A binder to this site on a bacterial DUF1579 domain-containing protein must satisfy several kinds of chemistry at once. The target's strands present aspartates beside aromatic and aliphatic side chains, while its loops offer basic groups, amides and exposed backbone. Covering the nonpolar surface also strips water from polar groups, which then need new partners.

Target sequence: MPQFSATRDANTPNDGRADFDPLFGRWNVHHRRLQKRLEGDTNWDEFSGVSEMRPLMDGLGNVDDNLLELPSGTYRAVTLRTFDPATKLWSIWWIDGRNPSVIDVPVRGAFKDGVGIFASEDTFNGRPIIVHYIWSEITANTARWQQAFSPDDGKTWEFNWDMRFTRAD

Starting nanobody sequence: EVQLVESGGGLVQPGGSLTLSCAASGFTVGTYNMAWYRQAPGKKRELVAGIDVKGRLYYMDSVKGRFTISRDNAKNSVYLQMNSLRAEDTAVYYCATFNTRAPDDDNVWGQGTLVTVSS

Modelled complex:
């Protein structure tokens, strides 16, 4: 099912704009998500989902549409990603379909050696944090995504959401 | 200990107005993203209006132009002015914090105030 592709040729710059290309397509996703953040919680929700990622803007961006099958309620969310050729950085927005008029600040970053780290400064319950989105373990048929918060300027990190992708075709 | 207490709910006729109030204690509302949610019987809870730490305003489409969220940092309070009320606005209204990167379970929630729009 590889019909989701951006046009790439010998004239396409090798600047990071193709780094999400392996993730295009349909995925089954296993989620682990911490129930309470930044409180020392050890209780995780585990649930299933699906994700479908496709290119936009002639490969200068992409979108995914996600179904999250939480036991407490199934919902949809969208990720929009854009590449800036001038900075060679990606910007990534998560849009929760339960609150679609509320859009996060983007995380920004790039891939290096097969690992993508994308960061933002944000707040969580009045507390300044650094947010990381981390893409790793990417093959033709698998991928991993993680979220982590740091409440102390990057000194310590709470990993609080883990997605393991398996290609659905 | 962090608390939100709503007030101002009641019975109102279609086309009427109500002002909901949310008093916060244990934290400063100006440093939090604040929102009003509602839940009608048999329906999922939905975000009605929000105000973030930078003062940006968010409204669901069905209330835009009729409802106004505001924040008064001196009184440590958040308000929802509801005008041109309709029967479909009948719900329990909740004041809450919100975080776009976390599930609703991390929010601080009030106990709710009932709004009934009926002729």
């Amino acid at each position: 099912m590889p019909q989701f592709s951006a046009t790439r040729d010998a004239n396409t710059p090798n600047d990071g704009r193709a780094d999400f290309d392996p993730l295009f397509g349909r995925w089954n996703v296993h989620h682990r998500r911490l129930q309470k953040r930044l409180e020392g919680d050890t209780n995780w929700d585990e649930f299933s989902g699906v994700s479908e990622m496709r290119p936009l803007m002639d490969g200068l961006g992409n979108v995914d549409d996600n179904l999250l099958e939480l036991p407490s309620g199934t919902y949809r969310a969208v990720t929009l990603r854009t590449f800036d050729p001038a900075t060679k950085l990606w910007s990534i927005w998560w849009i929760d379909g339960r609150n679609p008029s509320v859009i996060d600040v983007p995380v920004r970053g790039a891939f290096k050696d097969g690992v993508g780290i994308f960061a933002s400064e944000d707040t969580f319950n009045g507390r300044p944090i650094i947010v990381h989105y981390i893409w790793s373990e990417i093959t033709a048929n698998t991928a991993r995504w993680q979220q982590a918060f740091s409440p102390d300027d990057g000194k310590t990190w709470e990993f609080n959401w883990d997605m393991r992708f398996t290609r659905a075709d | 200990e962090v608390q939100l207490v709503e007030s101002g709910g009641g019975l109102v006729q279609p086309g009427g107005s109500l002002t909901l109030s949310c008093a916060a204690s244990g934290f400063t509302v100006g440093t939090y993203n604040m929102a009003w949610y509602r839940q009608a019987p048999g329906k999922k809870r939905e975000l009605v209006a929000g105000i973030d730490v930078k003062g940006r305003l968010y409204y669901m489409d069905s209330v835009k132009g009729r409802f106004t969220i505001s924040r008064d940092n001196a009184k440590n309070s958040v308000y929802l002015q509801m005008n041109s009320l309709r029967a479909e606005d009948t719900a329990v209204y909740y004041c809450a914090t919100f975080n776009t990167r976390a599930p609703d379970d991390d929010n601080v929630w009030g106990q709710g105030t009932l709004v009934t729009v009926s002729s």

Residues are numbered sequentially along each chain, without an antibody numbering scheme. All structures here are computed, so every effect on binding is a prediction rather than a measurement.

The nanobody starts with most of its contacts in CDR3, supported by CDR1, CDR2 and framework residue L47. Each mutant is built on, and compared with, the best design so far, called the incumbent. Replacements always refer to the binder.

In the R101Y mutant, the predicted interaction with the target is weakened. The original CDR3 arginine forms salt bridges with target D104 and D122, hydrogen-bonds to target Y133, and lies against target V131 and F149. The mutant cannot be placed reliably, so it is only an inference that the large, rigid phenol fits this space poorly. The starting design remains the incumbent.

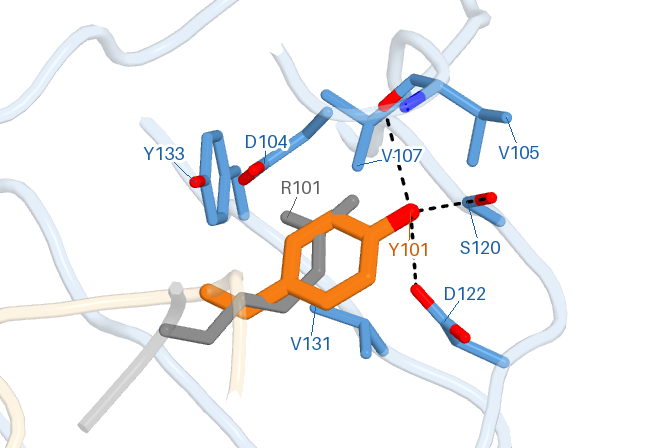
R101Y, with the old side chain in gray, the new one in orange, and target residues including D104, D122 and Y133 in blue. The close-ups each come from a single predicted structure, whose polar contacts are dashed; the text counts only contacts that most of the models share.

Incorporating Y32G/T100Y/P103L is expected to boost affinity. In CDR1, glycine gives up the tyrosine's packing and hydrogen bond at target N125, but binder T31 now bonds to the backbone of target G126, and binder T97 to target N125. In CDR3, Y100 trades a hydrogen bond to target D104 for contact with target V102, while L103 leaves target R37 and reaches target L70 and Y75. No single replacement can take the credit, and all three pass into the new incumbent.

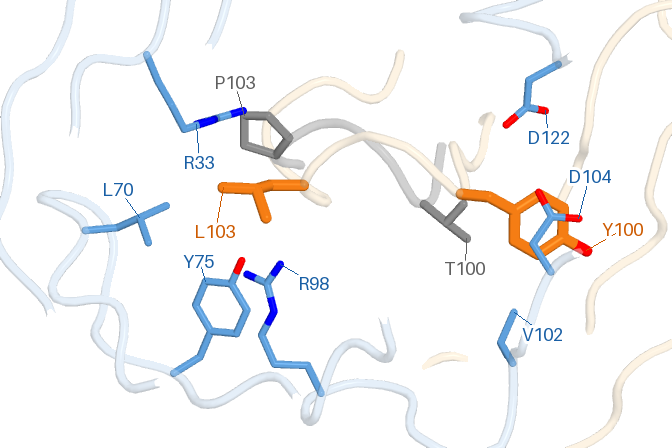
T100Y and P103L near target R33, L70, Y75, V102 and D104.

Due to Y100N/L103P, the modeled interaction is reinforced. Binder N100 stays against target D104 and adds a hydrogen bond to target D122, suggesting that a small amide suits these carboxylates. The restored proline returns to target R37. Nearby, binder D105 and D106 regain hydrogen bonds to target K36 and R37, although the binder's salt bridge to target R33 is lost. The incumbent now carries Y32G/T100N.

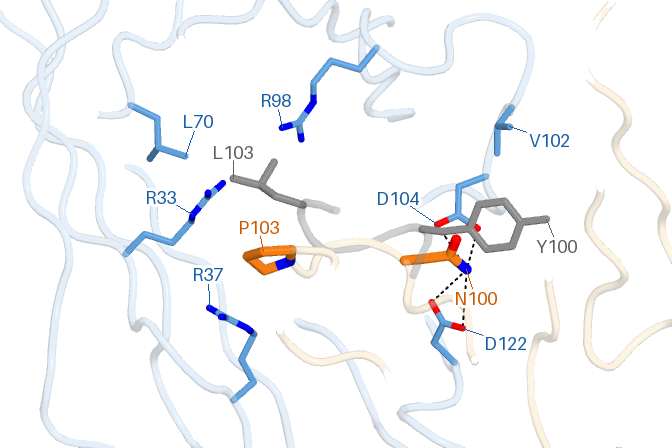
Y100N and L103P near target R33, R37, D104 and D122.

The binder bearing N99D/N100V/R101H is predicted to engage the target far less tightly than the incumbent does. These consecutive CDR3 positions ordinarily supply hydrogen bonds to target N125 and D122 and a salt bridge to the latter. No trustworthy complex emerges, and the loss cannot be divided among the replacements. The mutant is set aside.

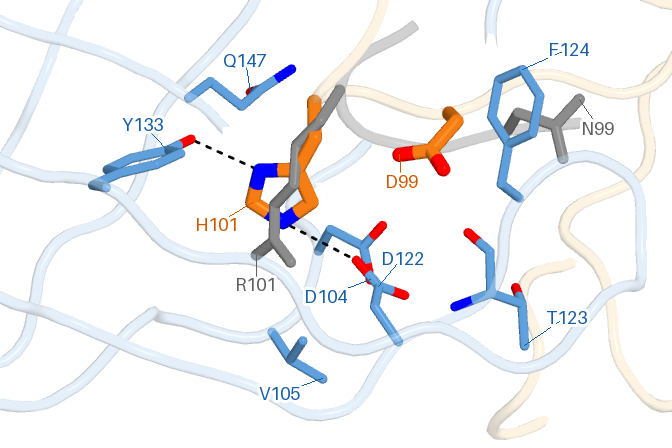
R101H and N99D near target D122, F124, Y133 and Q147.

For computed binding to the target, G30S is essentially neutral. Neither glycine nor serine makes a lasting target contact from this CDR1 position, so the added hydroxyl presumably has little to contribute. The incumbent keeps G30.

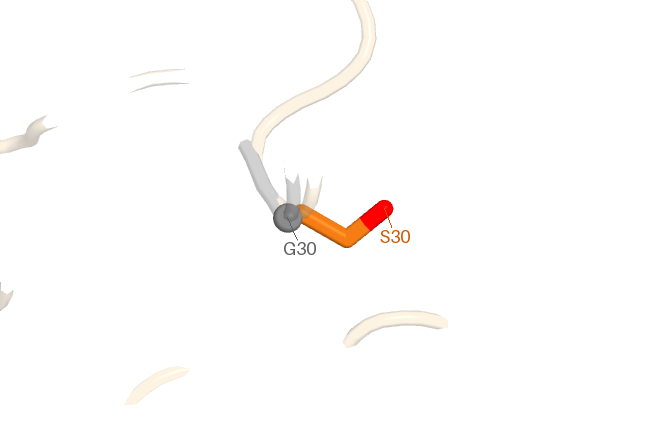
G30S, with no target residue close enough to be drawn.

In the N33T/N99H mutant, the predicted interaction is greatly weakened. Binder N33, in CDR1, only grazes target D122 and T123, whereas binder N99 rests on target F124 and hydrogen-bonds to both the backbone and side chain of target N125. That makes N99H the likelier cause, though the mutant has no dependable bound structure to support this reading. Neither replacement is kept.

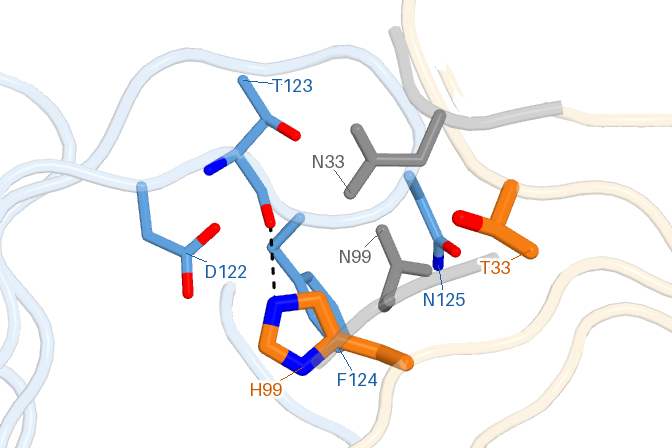
N99H and N33T near target D122, T123, F124 and N125.

Incorporating Y58G/D106N is expected to reduce affinity sharply. Glycine removes the CDR2 ring that covers target S101 and V102. In CDR3, N106 retains the aspartate's backbone-mediated hydrogen bonds and also reaches the backbone of target Q35, but a neutral amide cannot form the salt bridge to target R37. The bond from binder N100 to target D122 disappears too. Lost packing and lost charge may both matter, and the incumbent stands.

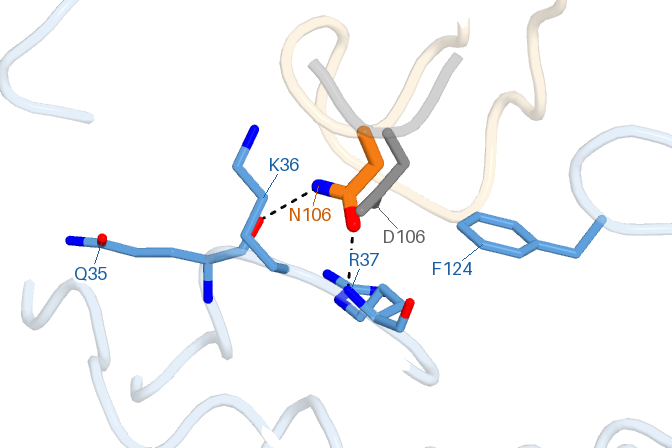
D106N near target Q35, K36, R37 and F124.

Due to Y58S/T97N/D106W, the modeled interaction is severely undermined. The mutant removes the same CDR2 ring, alters the CDR3 threonine that bonds to target N125, and puts a bulky indole in place of the carboxylate paired with target R37. Its position on the target is uncertain, leaving any of these a possible cause. None is carried forward.

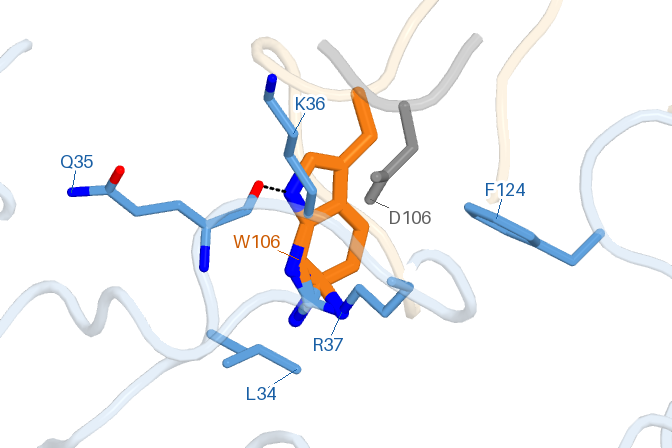
D106W near target L34, Q35, K36, R37 and F124.

The binder bearing F27P/N100M/D105S is predicted to hold the target far less tightly than the incumbent does. Proline abolishes the packing of CDR1 residue F27 against target N125 and G126. Methionine touches target V102 and D104 but cannot donate a hydrogen bond to target D122, while S105 preserves the bond from the CDR3 backbone to target K36. Binder N99 also switches its hydrogen bonds from target N125 to target D122 and T123. A looser grip on the target's N125 loop may explain the result, and the mutant is dropped.

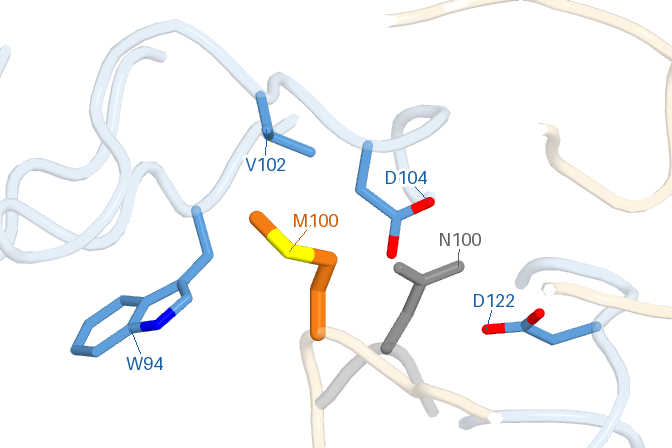
N100M near target W94, V102, D104 and D122.

For computed binding, G32Y/R101H is detrimental. Tyrosine recovers its original contacts with target N125 and G126, but binder T31 and T97 lose their hydrogen bonds to that loop. Histidine stays against target V131, Y133 and F149 while surrendering the salt bridge to target D122, and binder D105 comes near the like charge of target D45. This mutant alone cannot separate the two replacements, and the incumbent is unchanged.

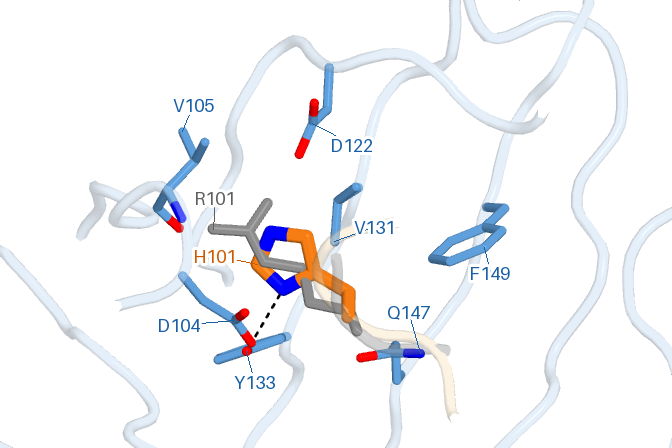
R101H near target D104, D122, V131, Y133 and F149.

In the R101H mutant, the predicted interaction is strengthened. Histidine loses arginine's salt bridge to target D122 and its bond to the backbone of target V105. It keeps the packing against target V131, Y133 and F149 and the backbone hydrogen bond to target Q147, and it adds a hydrogen bond to target Y133. A compact polar ring plausibly suits this partly aromatic surface where the larger tyrosine does not. Binder L47 also takes over from binder Y58 against target V102.

The incumbent becomes Y32G/T100N/R101H. Because the preceding mutant differs only by G32Y, its poorer showing can now be assigned to that tyrosine.

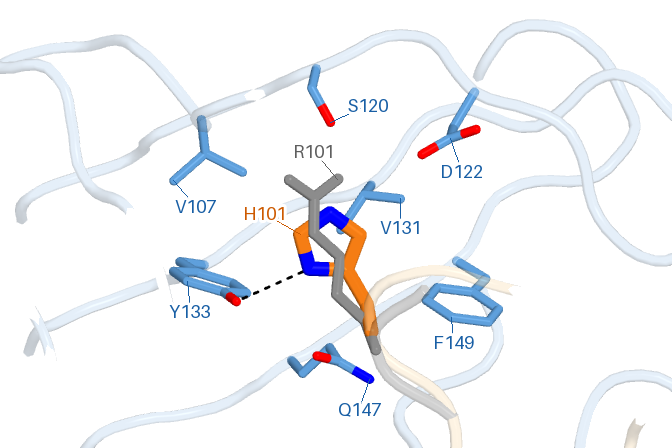
R101H near target D122, V131, Y133, Q147 and F149.

Incorporating N33W/Y58F/N107Q is expected to lower affinity greatly. The original residues, one in each CDR, merely brush the target, and the mutant yields no reliable complex, so the contacts do not explain the loss. Tryptophan may be too large for the space beside target D122 and T123, but that is conjecture. The incumbent is retained.

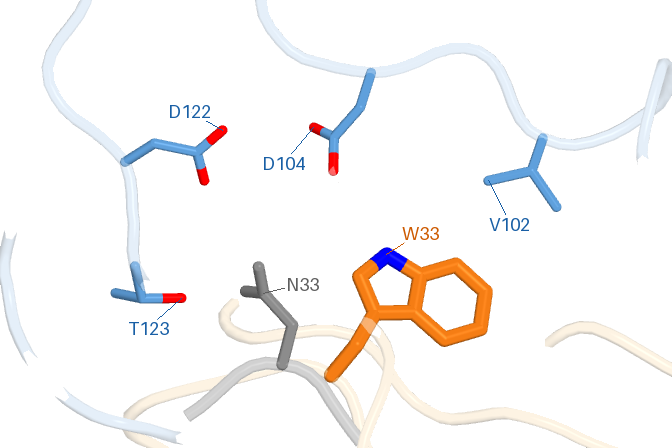
N33W near target V102, D104, D122 and T123.

Due to G32R/D106E, the modeled interaction is badly undermined. Glutamate keeps the salt bridge to target R37, yet the backbone at this position no longer bonds to target N125. The new arginine lies against target N125, while binder F27 loses its packing there and binder T97 its hydrogen bond. As with tyrosine, a large side chain at binder position 32 appears to displace its neighbors, although the longer acid may share the blame. Both replacements are discarded.

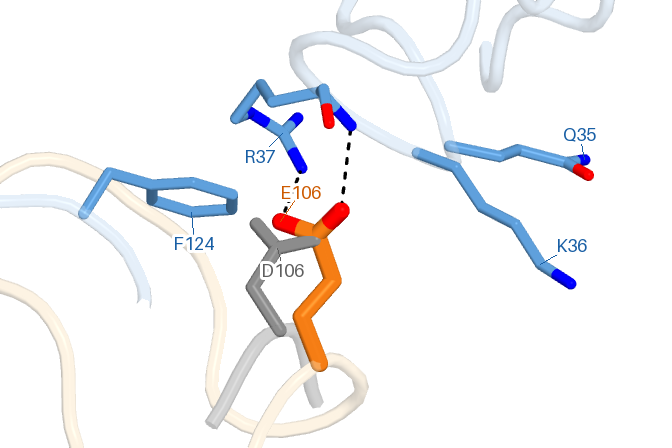
D106E near target Q35, K36, R37 and F124.

The binder bearing N99D is predicted to engage the target far less tightly than the incumbent does. Aspartate has nearly the shape of asparagine, but it exchanges the amide's hydrogen-bond donor for a negative charge. No credible bound arrangement results. Target N125 and its backbone probably need that donor, and nearby target D122 may repel the charge. Binder N99 stays.

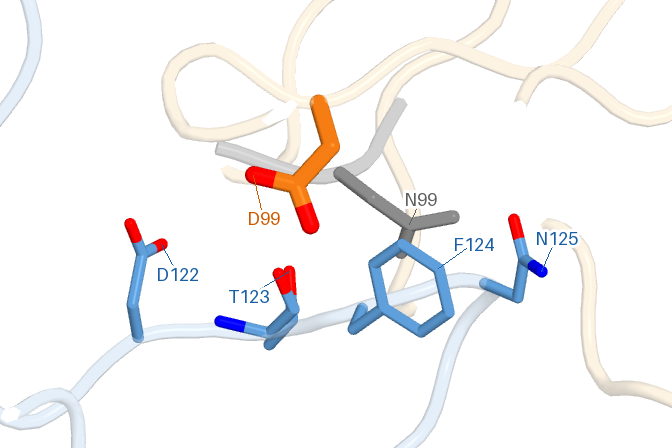
N99D near target D122, T123, F124 and N125.

For computed binding, N100R/H101R is roughly neutral. Both arginines form salt bridges with target D122, and binder R101 keeps the aromatic packing and the hydrogen bond to target Y133. Binder N100's packing on target D104 and hydrogen bond to target D122 are given up. The cost of desolvating and ordering long, charged side chains may cancel the gains. The incumbent keeps N100 and H101.

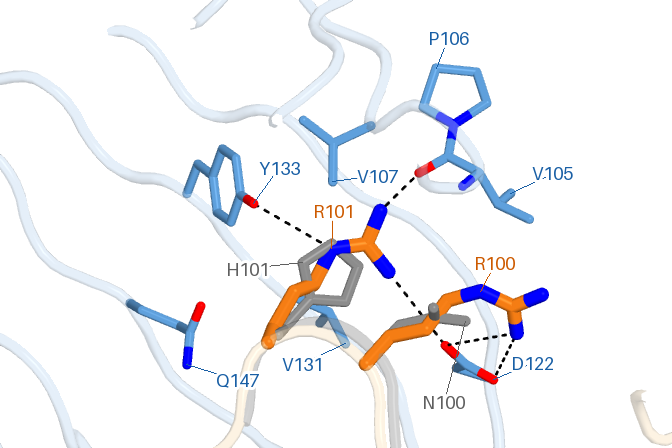
H101R and N100R near target V105, D122, V131 and Y133.

In the N99K mutant, the predicted interaction is greatly weakened. Lysine replaces the amide held between target F124 and N125, and the binder no longer settles into a well-defined complex. Since lysine can donate hydrogen bonds, a donor alone seems insufficient, and the short reach and neutrality of asparagine probably matter as well. The replacement is not adopted.

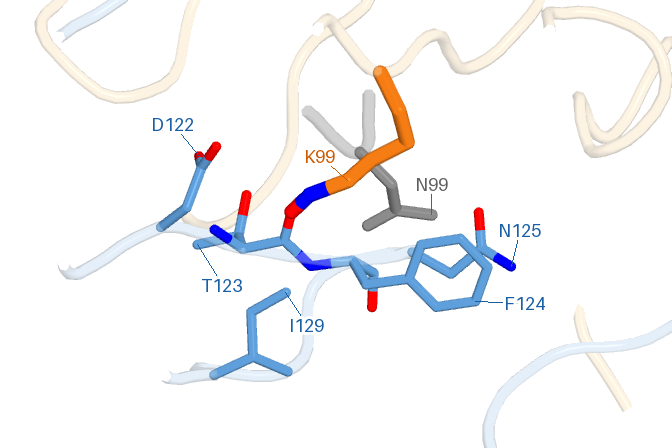
N99K near target D122, F124, N125 and I129.

Incorporating Y58K/A102I/D106W is expected to reduce affinity steeply. Binder Y58 and A102 make only glancing contacts, although isoleucine adds CDR3 bulk near target R37, F124 and F149. Tryptophan again removes the charged partner of target R37. Crowding and lost charge are plausible causes, but the mutant cannot be positioned with confidence, and the incumbent stands.

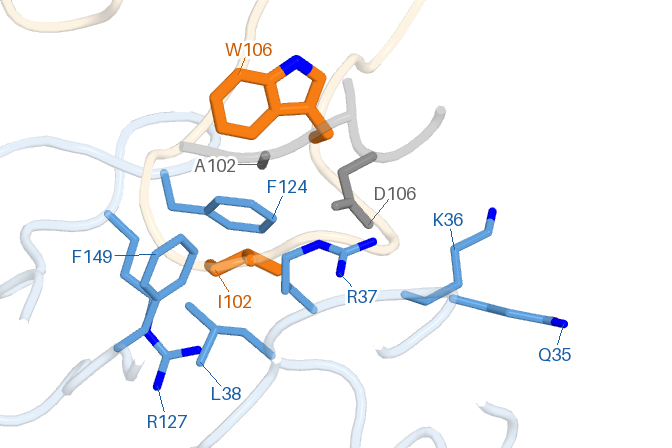
D106W and A102I, laid onto the incumbent's pose, near target K36, R37, F124 and F149.

The best design overall is Y32G/T100N/R101H, which has a confidently modeled interface and is predicted to bind far better than the starting nanobody.

Final sequence: EVQLVESGGGLVQPGGSLTLSCAASGFTVGTGNMAWYRQAPGKKRELVAGIDVKGRLYYMDSVKGRFTISRDNAKNSVYLQMNSLRAEDTAVYYCATFNNHAPDDDNVWGQGTLVTVSS

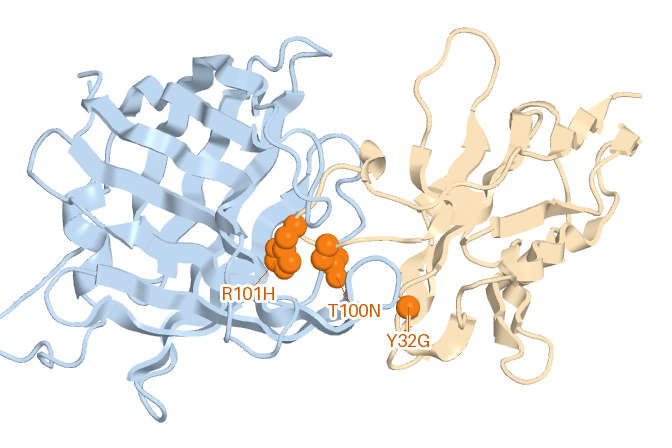
The whole final complex, with the target in pale blue, the binder in pale orange, and side chains that differ from the start as orange spheres.

The predictions favor a binder that surrounds the target's N125 and G126 loop with well-fitted groups. Asparagine at binder position 99 is the clearest requirement, since aspartate or lysine alone is very costly. Binder F27 and V108 provide packing, T31 and T97 provide hydrogen bonds, and glycine at position 32 appears to leave room for this arrangement.

Along the target's strands, the favored residues are a small amide at binder position 100, facing target D122, and histidine at 101, against target V131, Y133 and F149. Arginines at both positions do about as well. Toward target R37, the best design holds proline at 103 and aspartate at 106. Every mutant that replaces this aspartate fares much worse, although each also carries other replacements.

The predictions argue against charge at binder position 99, bulk at 32 and tyrosine at 101. At this site they tend to reward compact side chains with well-placed hydrogen bonds, and added salt bridges do not guarantee a gain.